Designing a minibinder against an IS200/IS605 family transposase

Target, an IS200/IS605 family transposase from Bacillaceae: MSEYNRNRHARYKLTYHLVVVTKYRKKCISQNMMKRLKEITDSLFEKWNCQVIEMNGEEDHIHILFDAPPQINLVNTINSYKTVTSRYIRKEFSQELSRFYWKPYF

Starting binder, 63 residues: QTVRVPAGGGWAALEAPPPGERPADEPPSPAYLAEVRRLAREHLRRVLADVDREDREEARRRQ

The predicted pose of the binder on its target:
Amino acid sequence: MSEYNRNRHARYKLTYHLVVVTKYRKKCISQNMMKRLKEITDSLFEKWNCQVIEMNGEEDHIHILFDAPPQINLVNTINSYKTVTSRYIRKEFSQELSRFYWKPYF
Amino acid sequence: QTVRVPAGGGWAALEAPPPGERPADEPPSPAYLAEVRRLAREHLRRVLADVDREDREEARRRQ
């Protein structure tokens, strides 16, 4: 092994800010839903080898500050995040969401 | 970079605020975090304004 050590090929991270807004900005994110979103977010970002720095939100949006390796596929990550969170939330909170949406949105 | 979420969902937007890359094995400094948080607040404001504009345009087209 070269003694160059891993620092000269050091892995770097970039800090990103992801904002996700509900369809039509409906104020549909309850406290229970936010708690569930945080659980799903932590699980997904751990799987993606990303580190959540902060997650905040209001009734119509969340935003996440996170570190990721530079090689991450950002488009796929965003699409996966929205797809997975929408699927779980629509399944688990369908009654609450029905007051806000006529179609299966979130 | 801002990415619109396709099909059935709301909006998603992603941006890497300056100041750029940092070594993976170093914790961020308080100054770094303060700057990143400042840029994140501005990014959030821009995204919400963009979403409001797009929603108004969609509603107008449906009249």

The site centred on the target strand running from Y12 to K23. In the starting model, the binder's second strand paired with it through backbone hydrogen bonds. The binder's helix lay across target T15, H17, V19 and V21, with salt bridges from binder R37 to target E54 and from binder D52 to target R25. The binder's first strand touched the target helix bearing V75, I78 and K82.

Nothing was measured experimentally; all structures and binding effects are computational predictions. Each mutant was made from, and compared with, the best design so far, called the current lead. Edits always refer to binder positions.

1. Once P18Q was in the sequence, predicted affinity was essentially unchanged, and the starting design remained the current lead. Neither proline nor glutamine at this second-strand position made lasting contact with the target, so the new polar side chain had no evident partner.

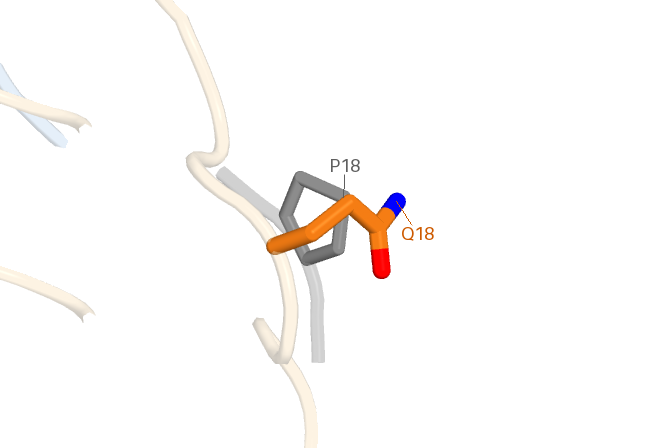
Close-up of P18Q, with the old side chain gray and the new one orange; target residues, blue in these close-ups, are too distant to be drawn here. In every panel, a dashed line is a polar contact in that particular model; the text goes by what most predictions agree on, which may be fewer bonds.

2. The G8N, A24M variant was predicted to be about as good a binder as the current lead, and was not kept. Both edits sat in loops. Asparagine rested against target Y105, which glycine had only grazed, while methionine retained alanine's backbone hydrogen bond to target R11. The extra bulk brought no net benefit.

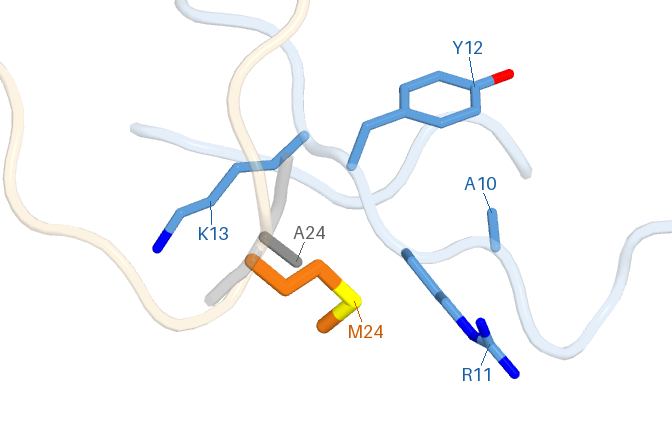
A24M beside target A10, R11, Y12 and K13.

3. Modelled binding after L44N was worse than that of the current lead, so leucine stayed. From the helix, it had packed against target V19 and H63, whereas asparagine only brushed these and their neighbours. A shorter, polar side chain probably covered this partly hydrophobic surface poorly.

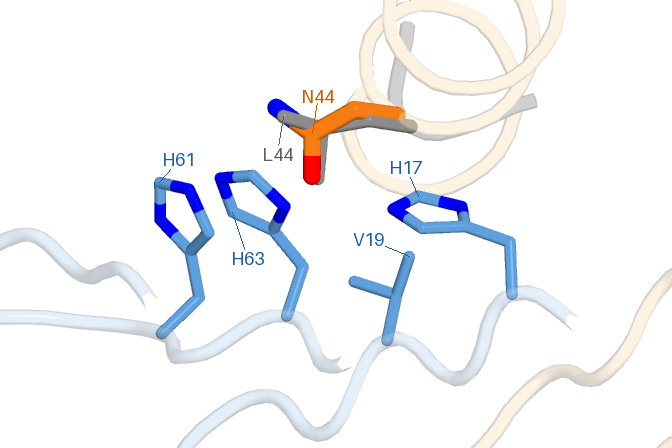
L44N with target H17, V19, H61 and H63.

4. Set against the current lead, the E21Q, A24V variant was expected to bind about the same, and was dropped. On the second strand, glutamine kept glutamate's contact with target Y12 but lost that with target L14. Valine reproduced alanine's contacts with target R11, Y12 and K13. Position 24 seemed tolerant, as suits a residue that hydrogen-bonds through its backbone.

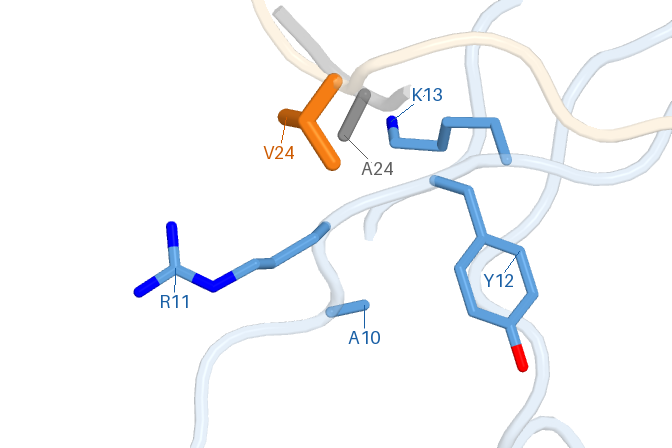
A24V beside target A10, R11, Y12 and K13.

5. In the L14A, E15D variant, the computed association was about as strong as in the current lead, which stayed. Binder L14, on the second strand, had reached target Y16, L18, F66, L74 and I78; alanine reached only L18 and L74. Aspartate preserved the backbone bond to target H17. The contacts did not explain why losing so much hydrophobic packing cost so little.

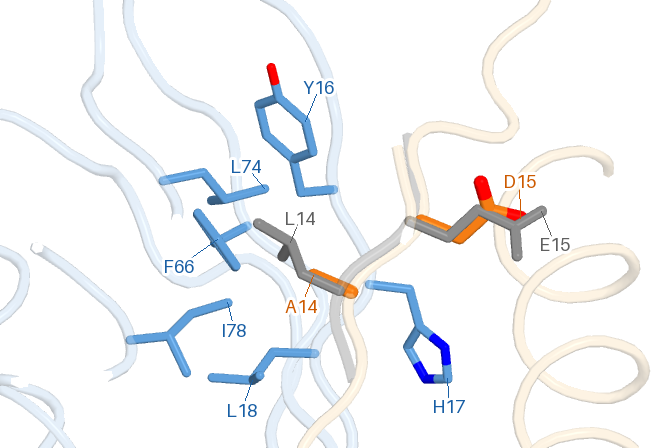
L14A and E15D with target Y16, H17, L18, F66, L74 and I78.

6. With A13I and D52G in the sequence, predicted affinity was lower, and both were discarded. Isoleucine kept the strand's backbone bond to target V19, but glycine removed the helix's salt bridge to target R25. Losing that charge pair was a plausible cause, as was glycine's tendency to loosen helices, though the edits were not separated.

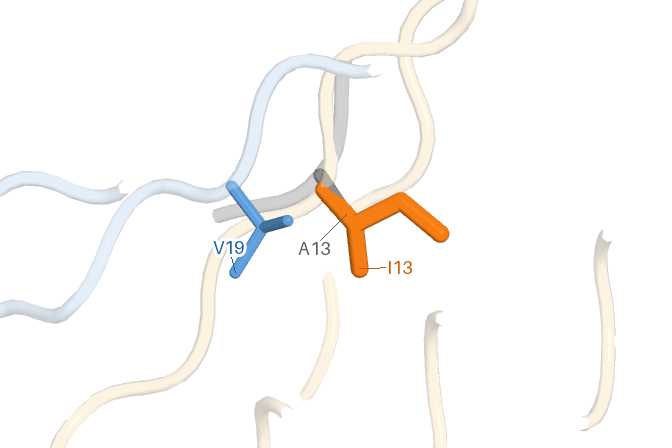
A13I beside target V19.

7. The L48F, D52K variant was predicted to be a worse binder than the current lead, and was set aside. In the helix, phenylalanine met the same target residues as leucine: V21, R25 and H61. Lysine lost the salt bridge to target R25 and found no stable partner. This again suggested that an acid suited position 52, although the bulkier ring might also have contributed.

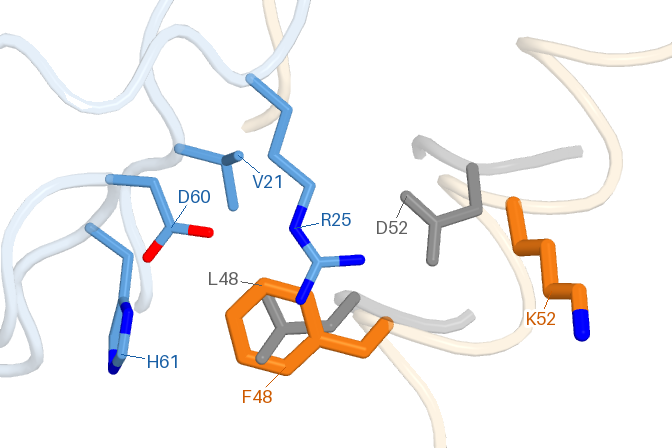
L48F and D52K with target V21, R25, D60 and H61.

8. Modelled binding after P18Q and G20A was far better than that of the current lead, and this mutant took its place. Both new strand residues only skimmed the target, near L14, while their neighbours gained packing: binder L14 on target T77, binder A16 on target L14, and binder P17 on target H17. Since P18Q alone had been neutral, the gain required G20A, by itself or in combination. Replacing flexible glycine may have steadied the strand; direct contacts hardly explained so large an effect.

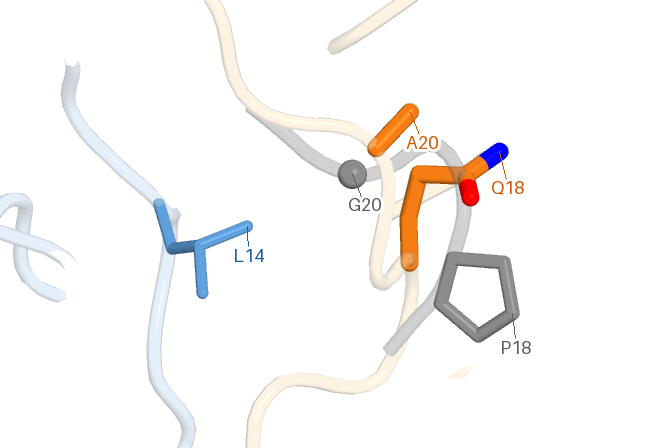
G20A and P18Q near target L14.

9. Compared with the current lead, the P19L, D55N variant was expected to bind tighter, and it became the new lead. Proline, which has no backbone NH to donate, had only grazed target L14. Leucine formed a backbone bond with target T15 and packed on target H17. In the helix, asparagine settled against target Y24, which aspartate had scarcely reached.

The strand also slid by about two residues, so that binder E15 paired with target V19 and binder P17 with target H17. Removing the proline may have permitted this new register, but neither edit was tested alone.

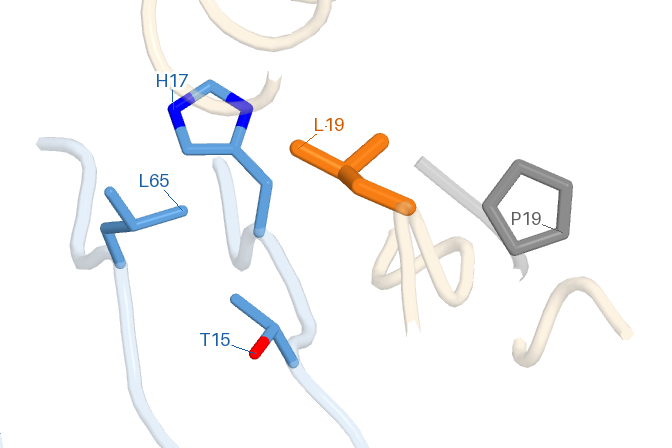
P19L with target T15, H17 and L65, the old binder being laid onto the new pose.

10. In the A7L, R22K variant, the computed association was weaker than in the current lead, so neither edit survived. Leucine, in a loop, added packing on target K82. Lysine kept the strand's backbone bond to target K13 but lost arginine's packing there and its salt bridge to target D67. Arginine's longer reach and broader charged group may have mattered, though A7L could have shared the blame.

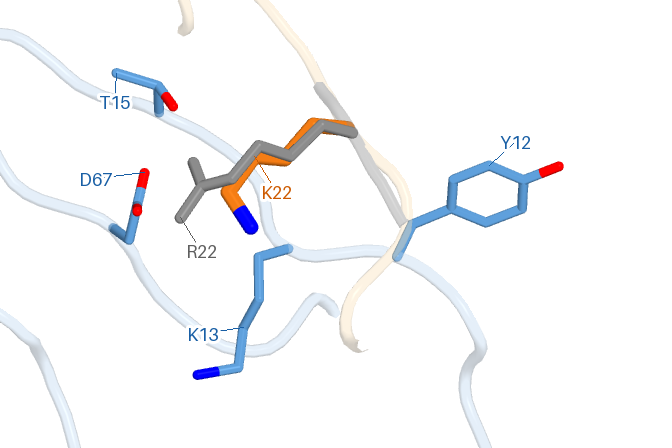
R22K with target Y12, K13, T15 and D67.

11. Once A12S was introduced, predicted affinity stayed about level, and alanine was retained. Serine kept the strand's backbone bond to target V21, added hydrogen bonds to the backbone of target V21 and T22, and touched target K23. Such bonds may only repay the cost of taking a hydroxyl out of water.

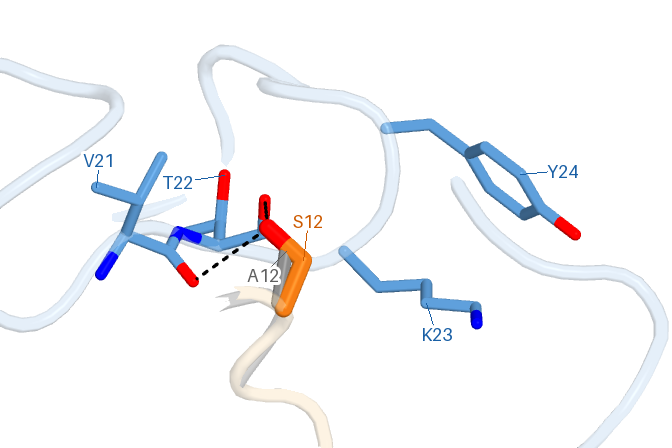
A12S with target V21, T22, K23 and Y24.

12. The E15L, P17E variant was predicted to bind about as well as the current lead, and was not adopted. Positions 15 and 17 kept their backbone bonds to target V19 and H17, respectively, despite very different side chains. Binder A16 gained contact with target L74, while the helix lost some packing, including binder L44 against target H61.

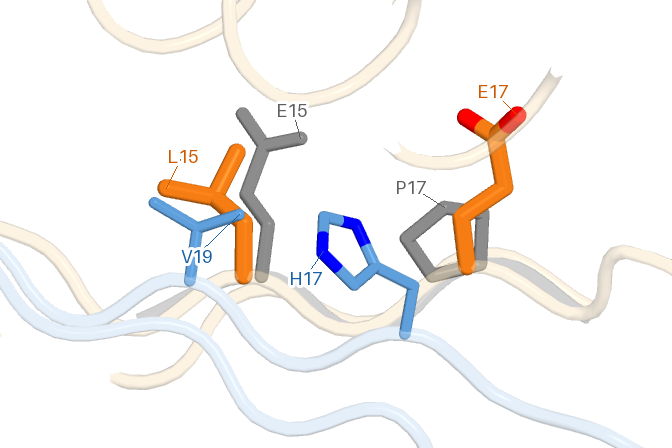
E15L and P17E with target H17 and V19.

13. Modelled binding after E21R was on par with that of the current lead, which stood. Arginine kept glutamate's contact with target L14 and added one with target Y12. Tolerance of a charge reversal suggested that charge mattered little at this strand position.

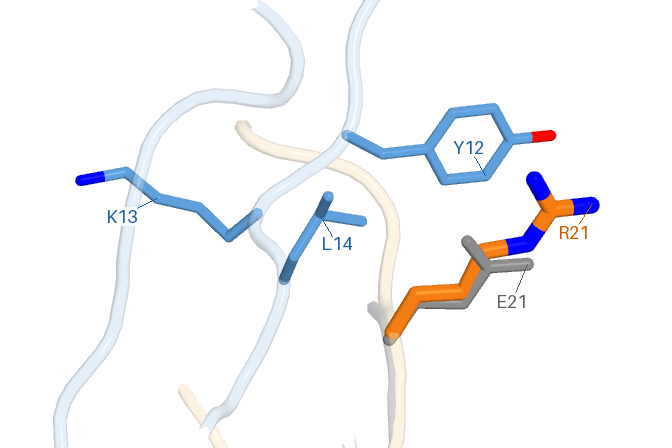
E21R with target Y12, K13 and L14.

14. The P6D variant and the current lead were expected to bind about the same, so proline stayed. Both loop residues hydrogen-bonded to target K82 through their backbone. Aspartate formed no salt bridge with that lysine, a reminder that nearby opposite charges need not pair.

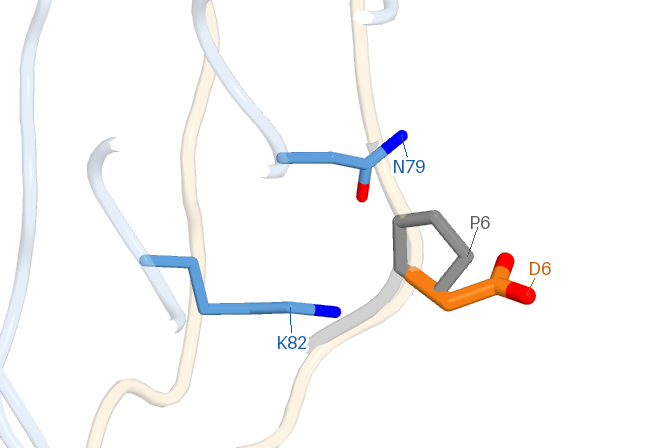
P6D with target N79 and K82.

15. In the R37M variant, the computed association was far weaker than in the current lead, and the edit was rejected. Methionine packed on target E54 and L65 but could not replace arginine's salt bridge to E54. The strand also slipped back to its earlier register, with binder A13 opposite target V19. This single edit suggested that the helix's charge pair helped anchor the whole arrangement.

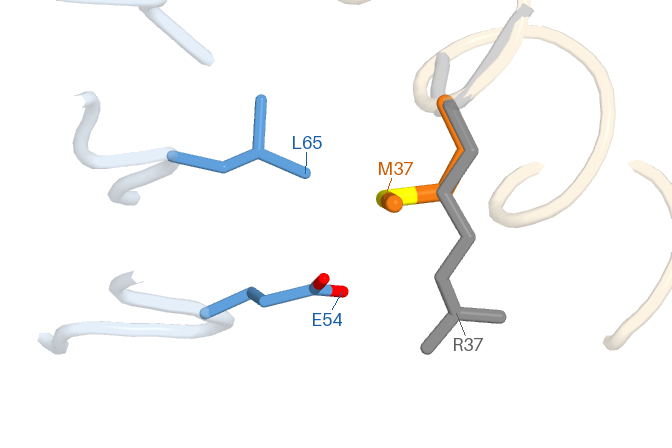
R37M with target E54 and L65.

16. With L14K and R62S in place, predicted affinity was about unchanged, and the current lead remained. In the shifted register, binder L14 had packed on target V20, I78 and K82; lysine only brushed target V19 and I78. Serine lost the helix's hydrogen bond to target Y24. A new salt bridge from binder E21 to target R8 may have compensated, but position 14 had also tolerated alanine in the earlier register.

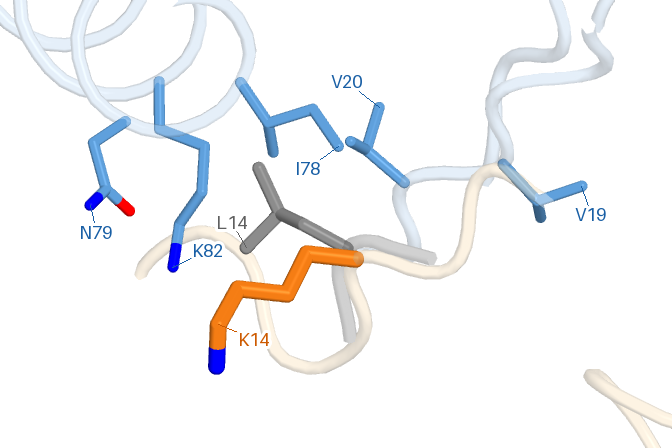
L14K with target V19, V20, I78, N79 and K82.

17. The E21D, A24M variant was predicted to be about as good a binder as the current lead, and was not carried forward. Aspartate still touched target L14, and methionine preserved the backbone bond to target R11 and the packing on target R11, Y12 and K13. Both positions again appeared permissive.

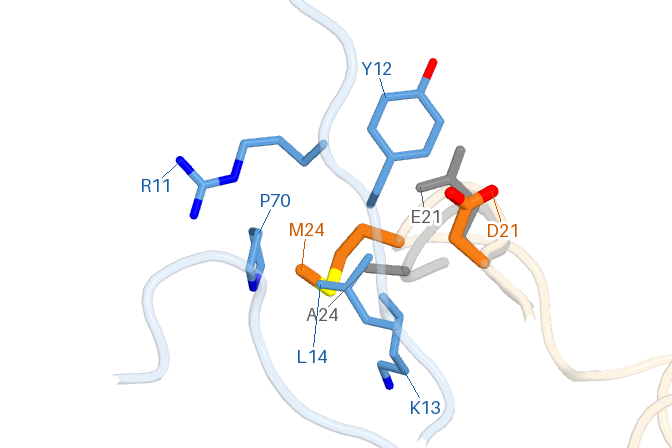
A24M and E21D with target R11, Y12, K13, L14 and P70.

18. Modelled binding after A12M and H43I was far worse than that of the current lead, and both were discarded. Methionine lost alanine's backbone bond to target V21 and instead lay against target L18, V20, I78 and K82, with the strand back in its earlier register. In the helix, isoleucine still touched target H17 but lost histidine's hydrogen bond to it and its packing on target V19. Either edit, or both, could have been responsible.

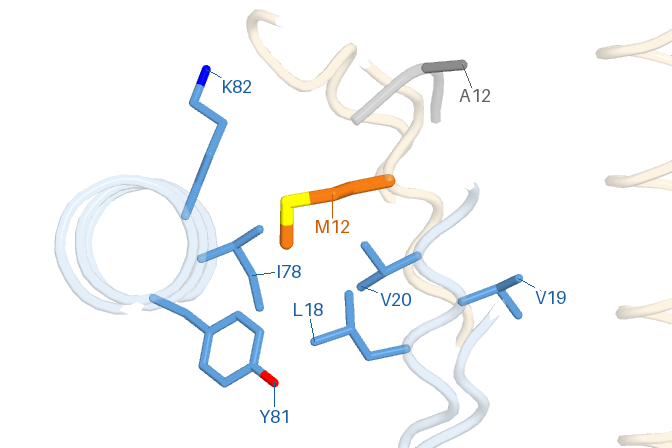
A12M with target L18, V19, V20, I78, Y81 and K82, the old binder being laid onto the new pose.

19. Against the current lead, the P17K variant was expected to bind tighter, and it was adopted. Lysine kept proline's backbone bond to target H17, binder A16 gained packing on target L74, and binder G9 lost a hydrogen bond to target S86. The neutral E15L, P17E mutant had also removed this proline and gained the L74 contact, so the reason for lysine's advantage remained unclear.

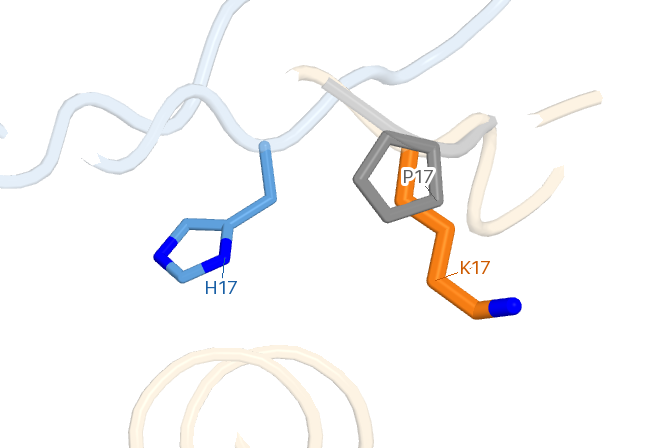
P17K beside target H17.

That mutant was the best design overall. It carried P17K, P18Q, P19L, G20A and D55N, and was predicted to bind far better than the starting design, with a confidently modelled interface.

Final binder: QTVRVPAGGGWAALEAKQLAERPADEPPSPAYLAEVRRLAREHLRRVLADVDRENREEARRRQ

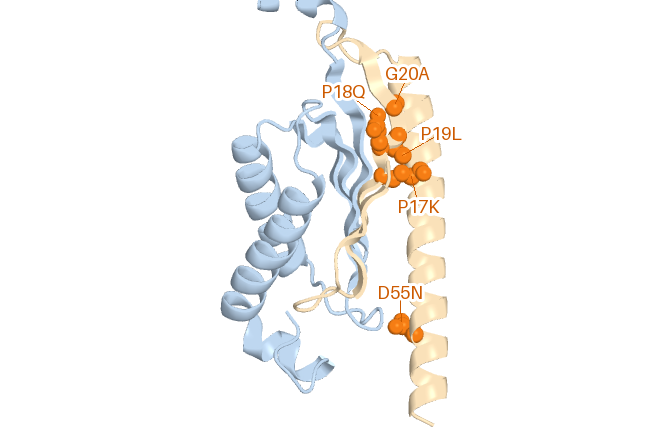
The final complex, with the target pale blue, the binder pale orange and side chains that differ from the start as orange spheres.

For this target, the predictions favored a long binder strand paired along the backbone from target R11 to K23. Every gain included replacing proline or glycine within binder positions 17 to 20, ending with lysine, glutamine, leucine and alanine, although not every such replacement helped. In the final model, binder W11 also lay among target V20, I29, L37 and F106, but it was never varied.

On the helix, the clearest preferences were for arginine at binder position 37, opposite target E54, and hydrophobic leucine at 44, over target V19 and H63. Paired edits suggested, less firmly, keeping binder D52 for target R25, binder R22 for target D67, binder H43 for target H17, and a small residue at binder position 12. Binder positions 6, 14, 15, 21 and 24 tolerated the substitutions tried. The models argued against breaking those charge pairs, making position 44 small and polar, or accepting edits that returned the strand to its earlier register.